Antibody Fv variants against an anaerobic ribonucleoside-triphosphate reductase-activating protein

The surface covered by this Fv lay mostly on the N-terminal strands and loops of anaerobic ribonucleoside-triphosphate reductase-activating protein, with a short helix and a C-terminal loop also contributing. It offered a mix of hydrophobic side chains, charged groups and exposed backbone. All structures and outcomes here were computed, and none has experimental support.

Target sequence: MKYAQIRHYDISNGLGIRTSVFFTGCTHNCYNCFNKEYQDFSYGKEFTQKEIDLIIKYIKEDEVSGLTLLGGEPLQQNVDEMCNFLSQVRKASDDVNKKIWIYSGYTYEEILEDSEKTKIISYCDILVDGRYVEILKNLRLKFRGSTNQRIIDIQQSLKMGKIIDISDYI

Starting Fv: VH: EVQLVQSGAEVKKPGASVKVSCKASGYTLTDYTTHWVRQAPGQGLEWIGGIDPQQNLQFYRRKFQGRVTMTADTSTSTVYMELSSLRSEDTAVYYCARSNGFDLYLDYWGQGTLVTVSS VL: DVQVTQSPSSLSASVGDRVTITCRSSESLYSYDGKNELSWYLHKPGKAPQLLIYEASNLASGVPDRFSGSGSGTDFTLTISSLQPEDFATYYCQQGLDAFLTFGQGTKVEIK

Computed backbone of the complex, before any changes:
Amino acid sequence: MKYAQIRHYDISNGLGIRTSVFFTGCTHNCYNCFNKEYQDFSYGKEFTQKEIDLIIKYIKEDEVSGLTLLGGEPLQQNVDEMCNFLSQVRKASDDVNKKIWIYSGYTYEEILEDSEKTKIISYCDILVDGRYVEILKNLRLKFRGSTNQRIIDIQQSLKMGKIIDISDYI
Amino acid sequence: EVQLVQSGAEVKKPGASVKVSCKASGYTLTDYTTHWVRQAPGQGLEWIGGIDPQQNLQFYRRKFQGRVTMTADTSTSTVYMELSSLRSEDTAVYYCARSNGFDLYLDYWGQGTLVTVSS
Amino acid sequence: DVQVTQSPSSLSASVGDRVTITCRSSESLYSYDGKNELSWYLHKPGKAPQLLIYEASNLASGVPDRFSGSGSGTDFTLTISSLQPEDFATYYCQQGLDAFLTFGQGTKVEIK
């Protein structure tokens, strides 16, 4: 899998200061997409063990609250490579306050229909789901760009078998 | 009209603390990050840290970690920066400035507060 | 930390001169939203710094159009097309790629 950027100290994409990884490749074809270059699966750099080690180093810093996955579409990446990455992150960080956030153009319901996508999000704590929709843009929203997007507690949703939408509590 | 108005000049001895205030008007404090930047005599601008009042999140340059504390009082639309264990090298003009949550450029600045540390 | 380095550290110029200042970043400032997170400021002693350029090339409100910014990635330039008496000041670039902002060392523009 490839990535466009690793942002060491991101305050825009999840609670607290986060290390953010912007993967490349997306087939959603959203109108007015912020990151048209990130739609290209061949764009960016190879995501290797060097990047995994760097990200783990970053998220272990006391200042960093966790990891955020975004960019193109994280759930269209190779499942074995993504799960290898996320399992190393989880093994290296057993602090429950170091949350993993994932942004996806898929809805939670769509993700659950795909066993590979479900496996990826099972490593994560918070999902921001849904495509960015320009006409529904709201600059006052925390951590999401448009009102159709939801902020979902993945682990509680999987445990309870229903969507635990936390958008109003964040 | 957006304004950031800072507290007046301070004279301190080494080892003391100083607390500088930055009162915001013309906008909602919790929609923006507030940053503190200083300039020592003959030196460039030095970023100290910032506070996101919406999350109650502070982030400091490692050089200042353990000596600086930033707080916000949303009821008075005021941000505070406290710097402890003052040294002569901390003599500077201290500025507050704001950025929005999507872009980290400083569009409005306070007038500055001179802090003089002398023995 | 992302470092930004300005060149030159100082220059002497006359009113009407074209002035260019460069800023080089240790990392690419091209962000996920397609913008370059570099800003330029003017600073005079006894005054607050003033934003001139944001996102590498956008002119801030109320700033004269003799100021322009260009560049992308790691290399950026501030240009003053015709220097005016009020433009003698120190200029700073600043990266805003992540939460921990850094300023360049400054470029002092002095009257010749």

Numbering is sequential along each chain and follows no antibody scheme. Binder residues are marked heavy or light, and unmarked residues belong to the target.

At the start, CDR-H2 lay against L15, G16 and I17, CDR-L1 reached F22, N35 and Y38, and CDR-L3 paired with the backbone of Y9. Each mutant was made from and compared with the reference, meaning the best design up to that point.

1. Heavy Q55H, in CDR-H2, came out behind in the prediction. The glutamine had rested against L15 and hydrogen-bonded to the G16 backbone. A shorter, stiffer histidine may not reproduce that geometry, although the mutant could not be placed reliably enough to tell.

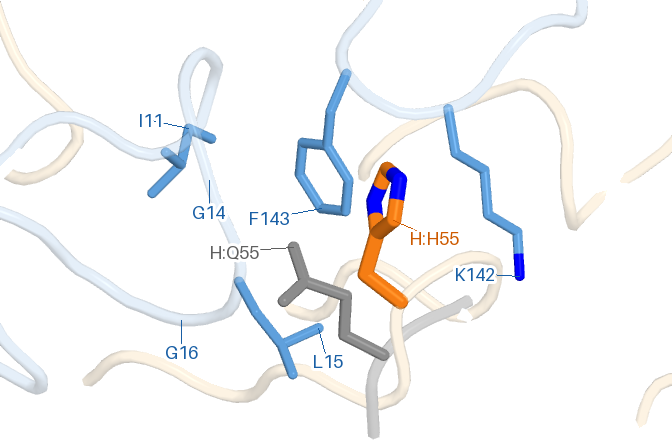
Heavy Q55H near L15 and G16, with the old side chain gray, the new one orange and target residues blue. Here and below, any dashes link polar atoms that lie close in one sampled model; the text follows the consensus of the predictions, so the two can differ.

2. Light D98Y, in CDR-L3, was predicted to destabilize the complex. The aspartate had lain against Y9, whereas the tyrosine's position was uncertain. Crowding by the larger ring is one possible reason.

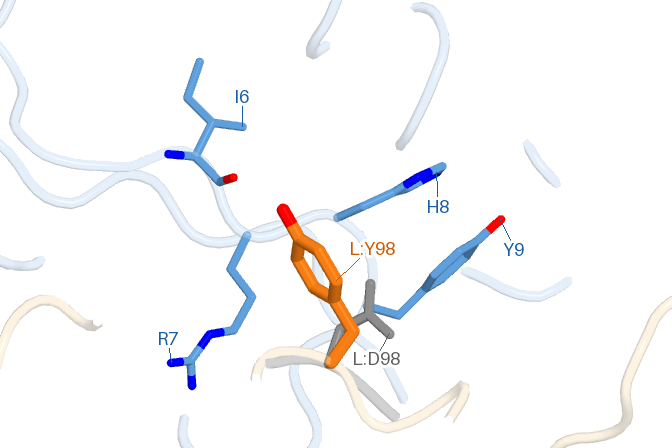
Light D98Y overlaid on the reference pose, near R7, H8 and Y9.

3. Light Y32F, in CDR-L1, came out ahead in the prediction and became the reference. The ring kept its contacts with F22 and Y38 and now also reached G71, while its backbone bonded to Q5 as well as N35. Heavy F59 and light A99 gained contact with I11. Removing the hydroxyl probably let the ring settle better into a largely hydrophobic pocket.

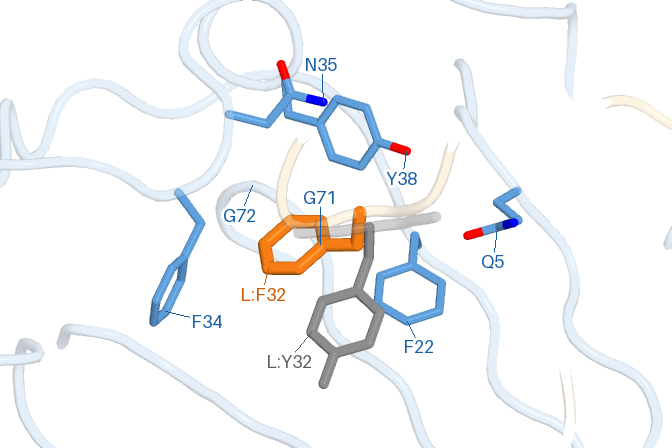
Light Y32F among F22, N35, Y38 and G71.

4. Light D33E, the next residue along, was predicted to stabilize the complex greatly and was carried forward. Aspartate had only grazed F34 and N35, but glutamate formed a salt bridge with R7 and lay against F34. The extra methylene apparently brought the same charge within reach of the arginine. Nearby, light L97 lost its backbone bond to R7, light D98 gained a bond to the Y9 backbone, and light Y30 met Y38.

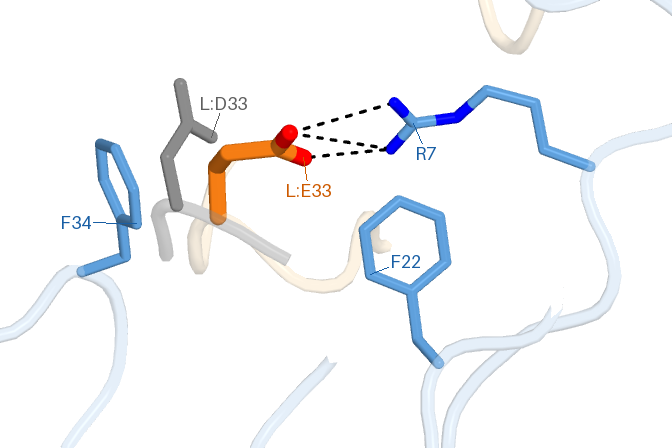
Light D33E beside R7, F22 and F34.

5. Light L97Q, D98Y and F100I together made the Fv far less likely to bind, by the model. In the reference, light L97 had made little contact, light D98 had engaged R7 and Y9, and light F100 had leaned on Y9. No dependable arrangement emerged for this altered CDR-L3, and the loss could not be apportioned among the mutations.

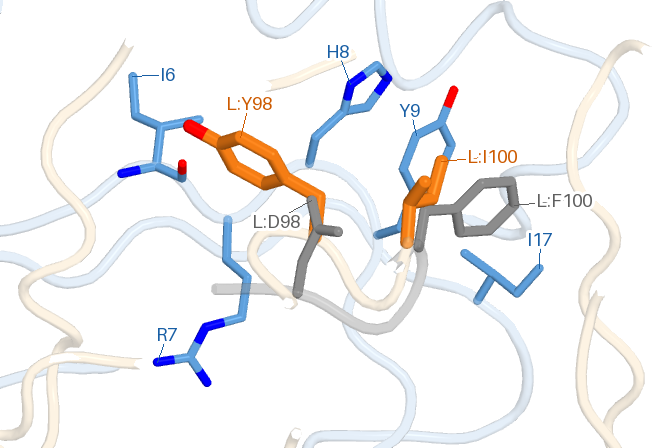
Light D98Y and F100I overlaid on the reference pose, near R7, Y9 and I17.

6. Light F32L fell far behind in the prediction. Phenylalanine had filled the space among A4, F22, F34, Y38 and G71. The leucine's placement was unreliable, but the result suggested that this pocket needed a broad, flat ring as well as hydrophobicity.

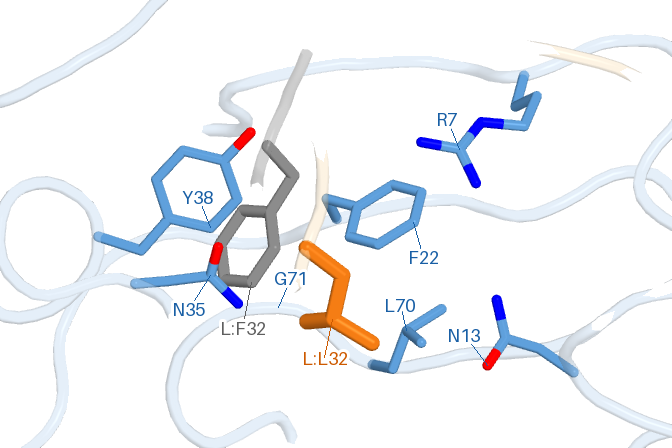
Light F32L near F22, Y38, L70 and G71.

7. Heavy L57D with light Y30W and F32Y was predicted to destabilize the complex severely. Heavy L57 had covered I11, G16 and I17, and light Y30 had hydrogen-bonded to N35 and E37. The new contacts were uncertain. A charge on a hydrophobic patch, disrupted hydrogen bonds and the restored pocket hydroxyl could each have contributed.

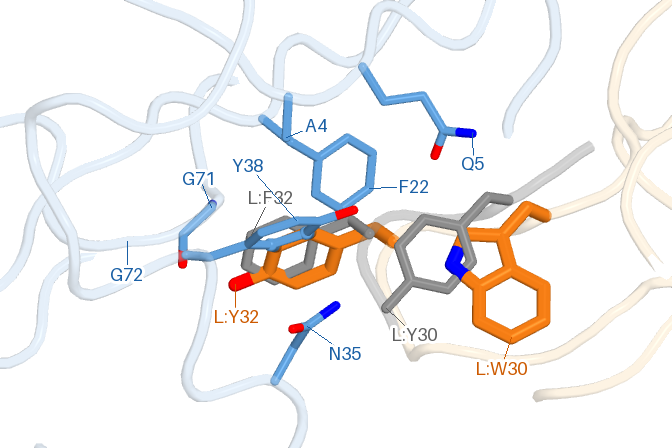
Light F32Y and Y30W near Q5, F22, N35 and Y38.

8. Heavy L57Q alone left the Fv much less likely to bind, by the model. No trustworthy pose emerged, but a polar amide was presumably a poor replacement for leucine against I11 and I17.

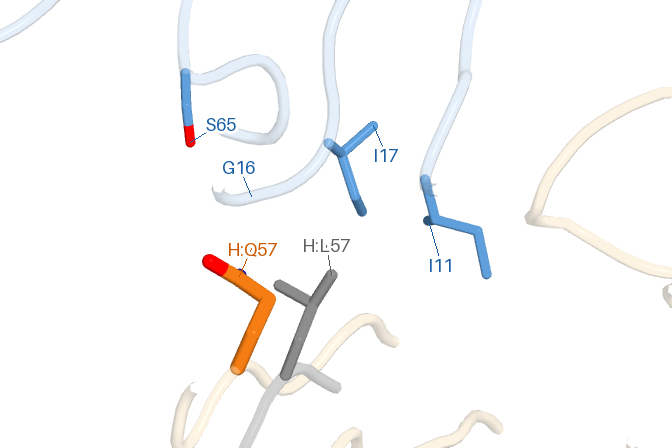
Heavy L57Q beside I11, G16 and I17.

9. Heavy Q55M came out far behind in the prediction. In this reference, the glutamine had bonded to the backbone of I11 and G16 and touched F143. Methionine lay against K142 and F143 without those bonds, so it may have left backbone groups covered but unpaired. Heavy L57 also lost I17, and light D98 lost its bond to Y9.

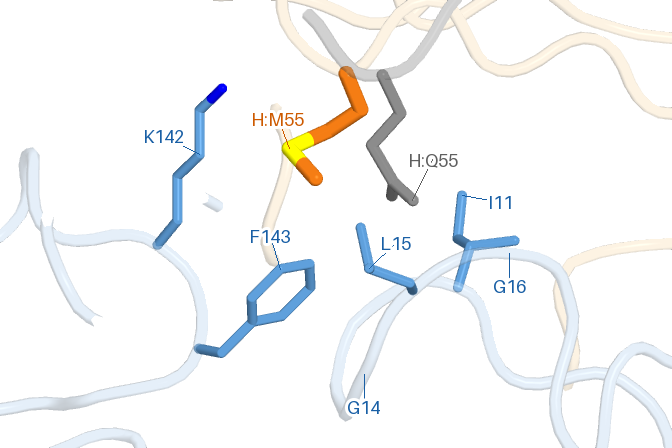
Heavy Q55M among I11, G16, K142 and F143.

10. Combining heavy F59N with light F32L and E33H made binding less likely, by the model. The Fv adopted a different pose: heavy N59 met I135 instead of I11 and I17, light L32 left the pocket and only brushed L141, and light H33 touched F34 without the R7 salt bridge. With the pose changed, this said little about any single position.

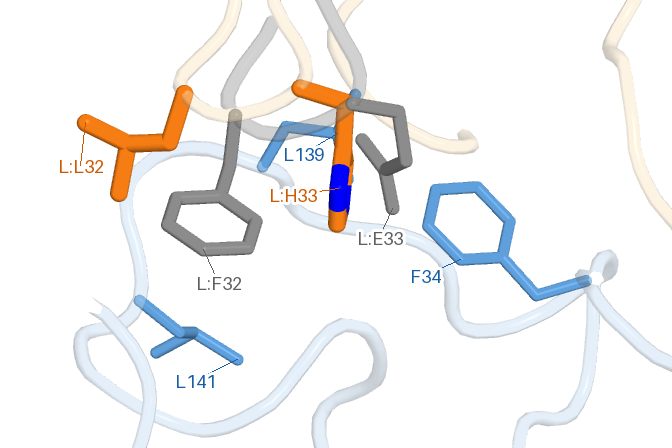
Light F32L and E33H near F34, L139 and L141, with the reference binder overlaid on the mutant's pose.

11. Heavy T33L plus light Y30R and F32L was predicted to destabilize the complex greatly. Heavy L33, in CDR-H1, gained firmer contact with I11, and light R30 formed a salt bridge with E37. However, light L32 packed only against F22 and L70, and CDR-H2 lost contacts with I11, I17 and F143. The additions apparently could not offset light F32L, which had already been costly alone.

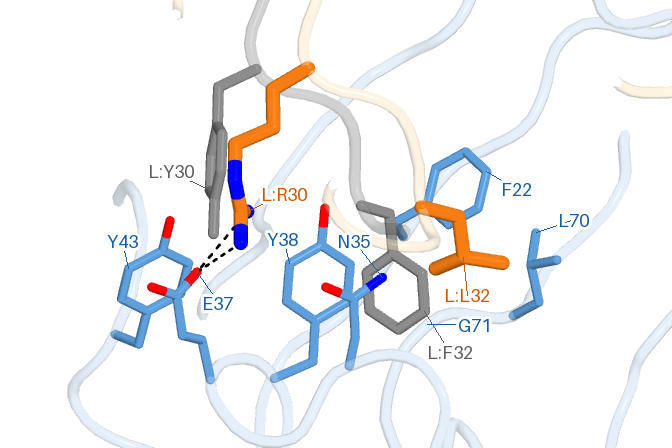
Light F32L and Y30R near F22, E37, Y38 and L70.

12. The mutant carrying light F32Y, L97E and A99M trailed far behind in the prediction. Light A99 had paired backbone to backbone with Y9 and touched I11, so methionine may have been too bulky there. The less favored tyrosine also returned to light position 32. Without a reliable pose, the cause stayed open.

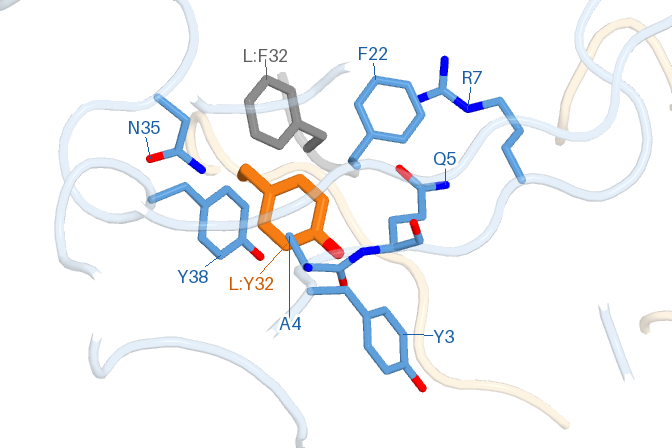
Light F32Y overlaid on the reference pose, near A4, F22 and Y38.

13. Heavy D52E, Q55S and F102N came out about level in the prediction, and the reference stayed. Heavy E52 grazed I11 where aspartate had made no steady contact, heavy S55 gave up the glutamine's bonds, and heavy N102 loosened the contact with S12. The contacts did not explain the tie, which showed that heavy Q55 was replaceable in at least this combination.

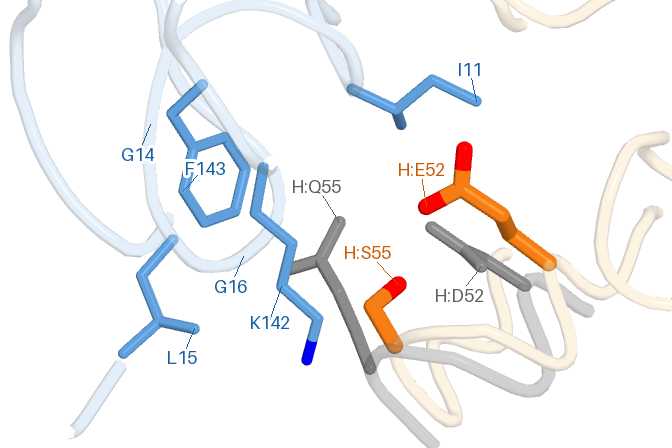
Heavy Q55S and D52E near I11, G16 and F143.

14. Heavy L57I made the Fv far less likely to bind, by the model. Isoleucine kept G16 but lost I11 and I17, and neighboring heavy Q55 and F59 also lost their hold on I11. New light-chain contacts with Q5 and N35 did not compensate. Branching closer to the backbone probably spoiled the fit, despite the unchanged size.

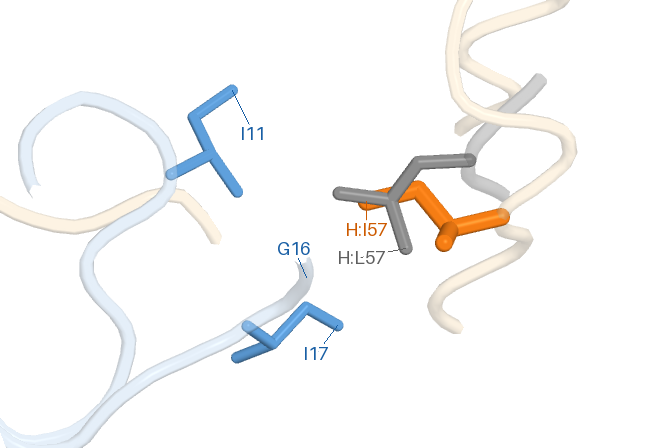
Heavy L57I beside I11, G16 and I17.

15. Light E33Y was predicted to destabilize the complex. Tyrosine lay against F22 and F34 and bonded to N13, but the R7 salt bridge disappeared, along with light D98's contact with R7 and bond to Y9. A salt bridge gained between heavy D31 and R140 was apparently not enough to make up the difference.

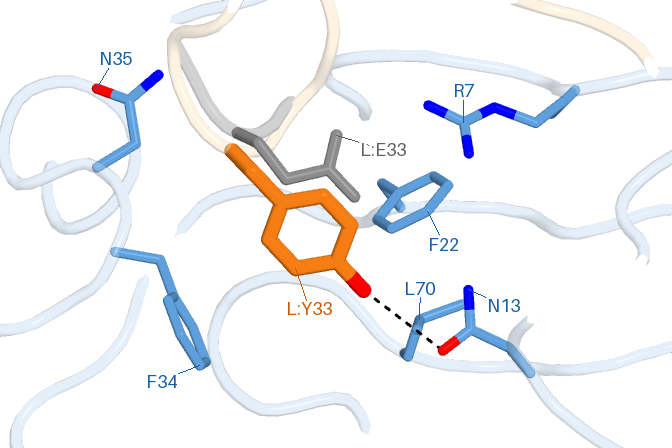
Light E33Y among R7, N13, F22 and F34.

16. Light E33F came out behind in the prediction. This ring also met F22 and F34, and light L97 recovered its backbone bond to R7. Both aromatic replacements suggested that pairing with the arginine's charge was worth more than extra packing.

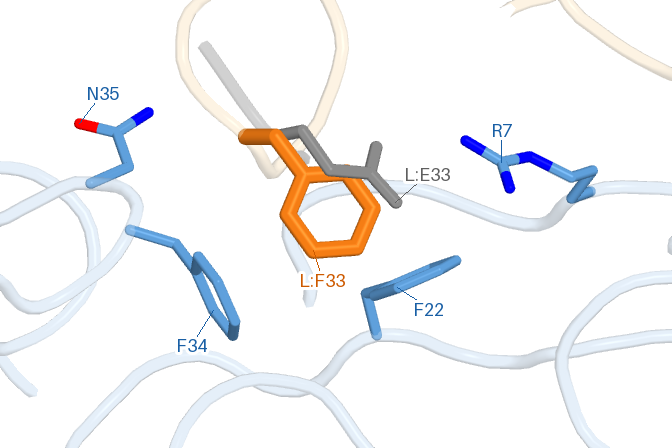
Light E33F beside R7, F22 and F34.

17. Heavy T33V, G101A and F102K were together predicted to stabilize the complex, and all were kept. In CDR-H3, heavy A101 rested on I11, where glycine had only brushed S12. Heavy V33 still just grazed I11, and heavy K102 touched S12 less than phenylalanine had. The alanine's added methyl was a plausible contributor, but no mutant isolated it.

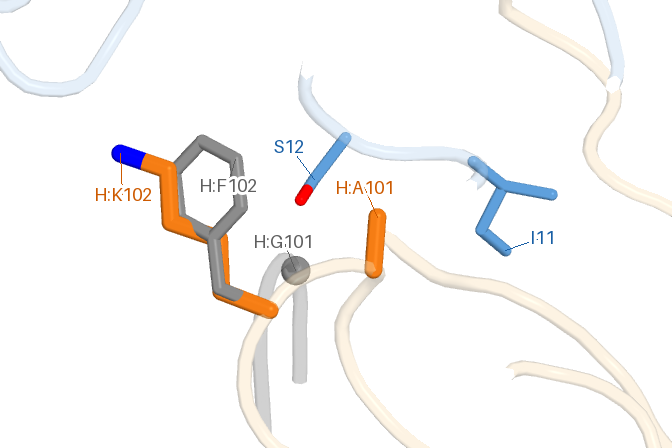
Heavy G101A and F102K beside I11 and S12.

The best design overall was mutant 17, which carried heavy T33V, G101A and F102K with light Y32F and D33E. It came out far ahead of the start in the prediction, with a confidently modelled interface.

Final Fv: VH: EVQLVQSGAEVKKPGASVKVSCKASGYTLTDYVTHWVRQAPGQGLEWIGGIDPQQNLQFYRRKFQGRVTMTADTSTSTVYMELSSLRSEDTAVYYCARSNAKDLYLDYWGQGTLVTVSS VL: DVQVTQSPSSLSASVGDRVTITCRSSESLYSFEGKNELSWYLHKPGKAPQLLIYEASNLASGVPDRFSGSGSGTDFTLTISSLQPEDFATYYCQQGLDAFLTFGQGTKVEIK

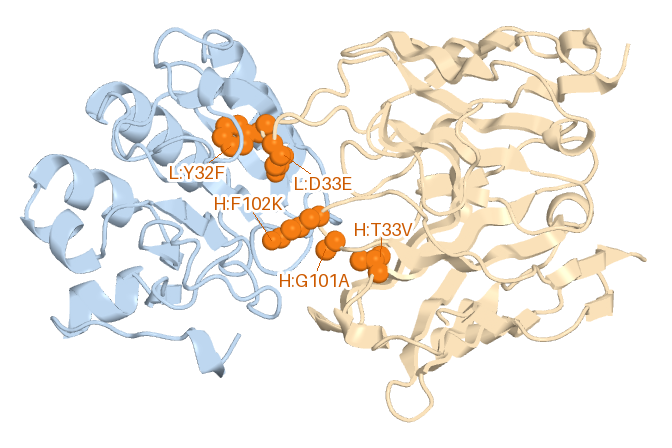
The whole final complex, with the target pale blue, the binder pale orange and side chains that differ from the start as orange spheres.

On the light chain, the predictions favored phenylalanine at position 32 for the pocket lined by F22, Y38 and G71, and glutamate at position 33 to reach R7. Light Y30 supported them at E37 and Y38, while light D98, A99 and F100 held Y9 through hydrogen bonds and packing.

On the heavy chain, they favored hydrophobic cover for I11 and I17, from leucine specifically at position 57, alongside heavy F59 and possibly helped by heavy A101. Heavy Q55 suited the exposed loop backbone better than histidine or methionine, although serine was tolerated in combination. Salt bridges from heavy D31 to R140 and heavy R62 to E63 were present, but those positions were never varied.

By the model, the things to avoid were tyrosine or leucine at light 32, a shorter acid or an aromatic ring at light 33, tyrosine at light 98, and a polar or beta-branched residue at heavy 57. On this surface, even one hydroxyl, one methylene or a shifted branch point changed the predicted outcome.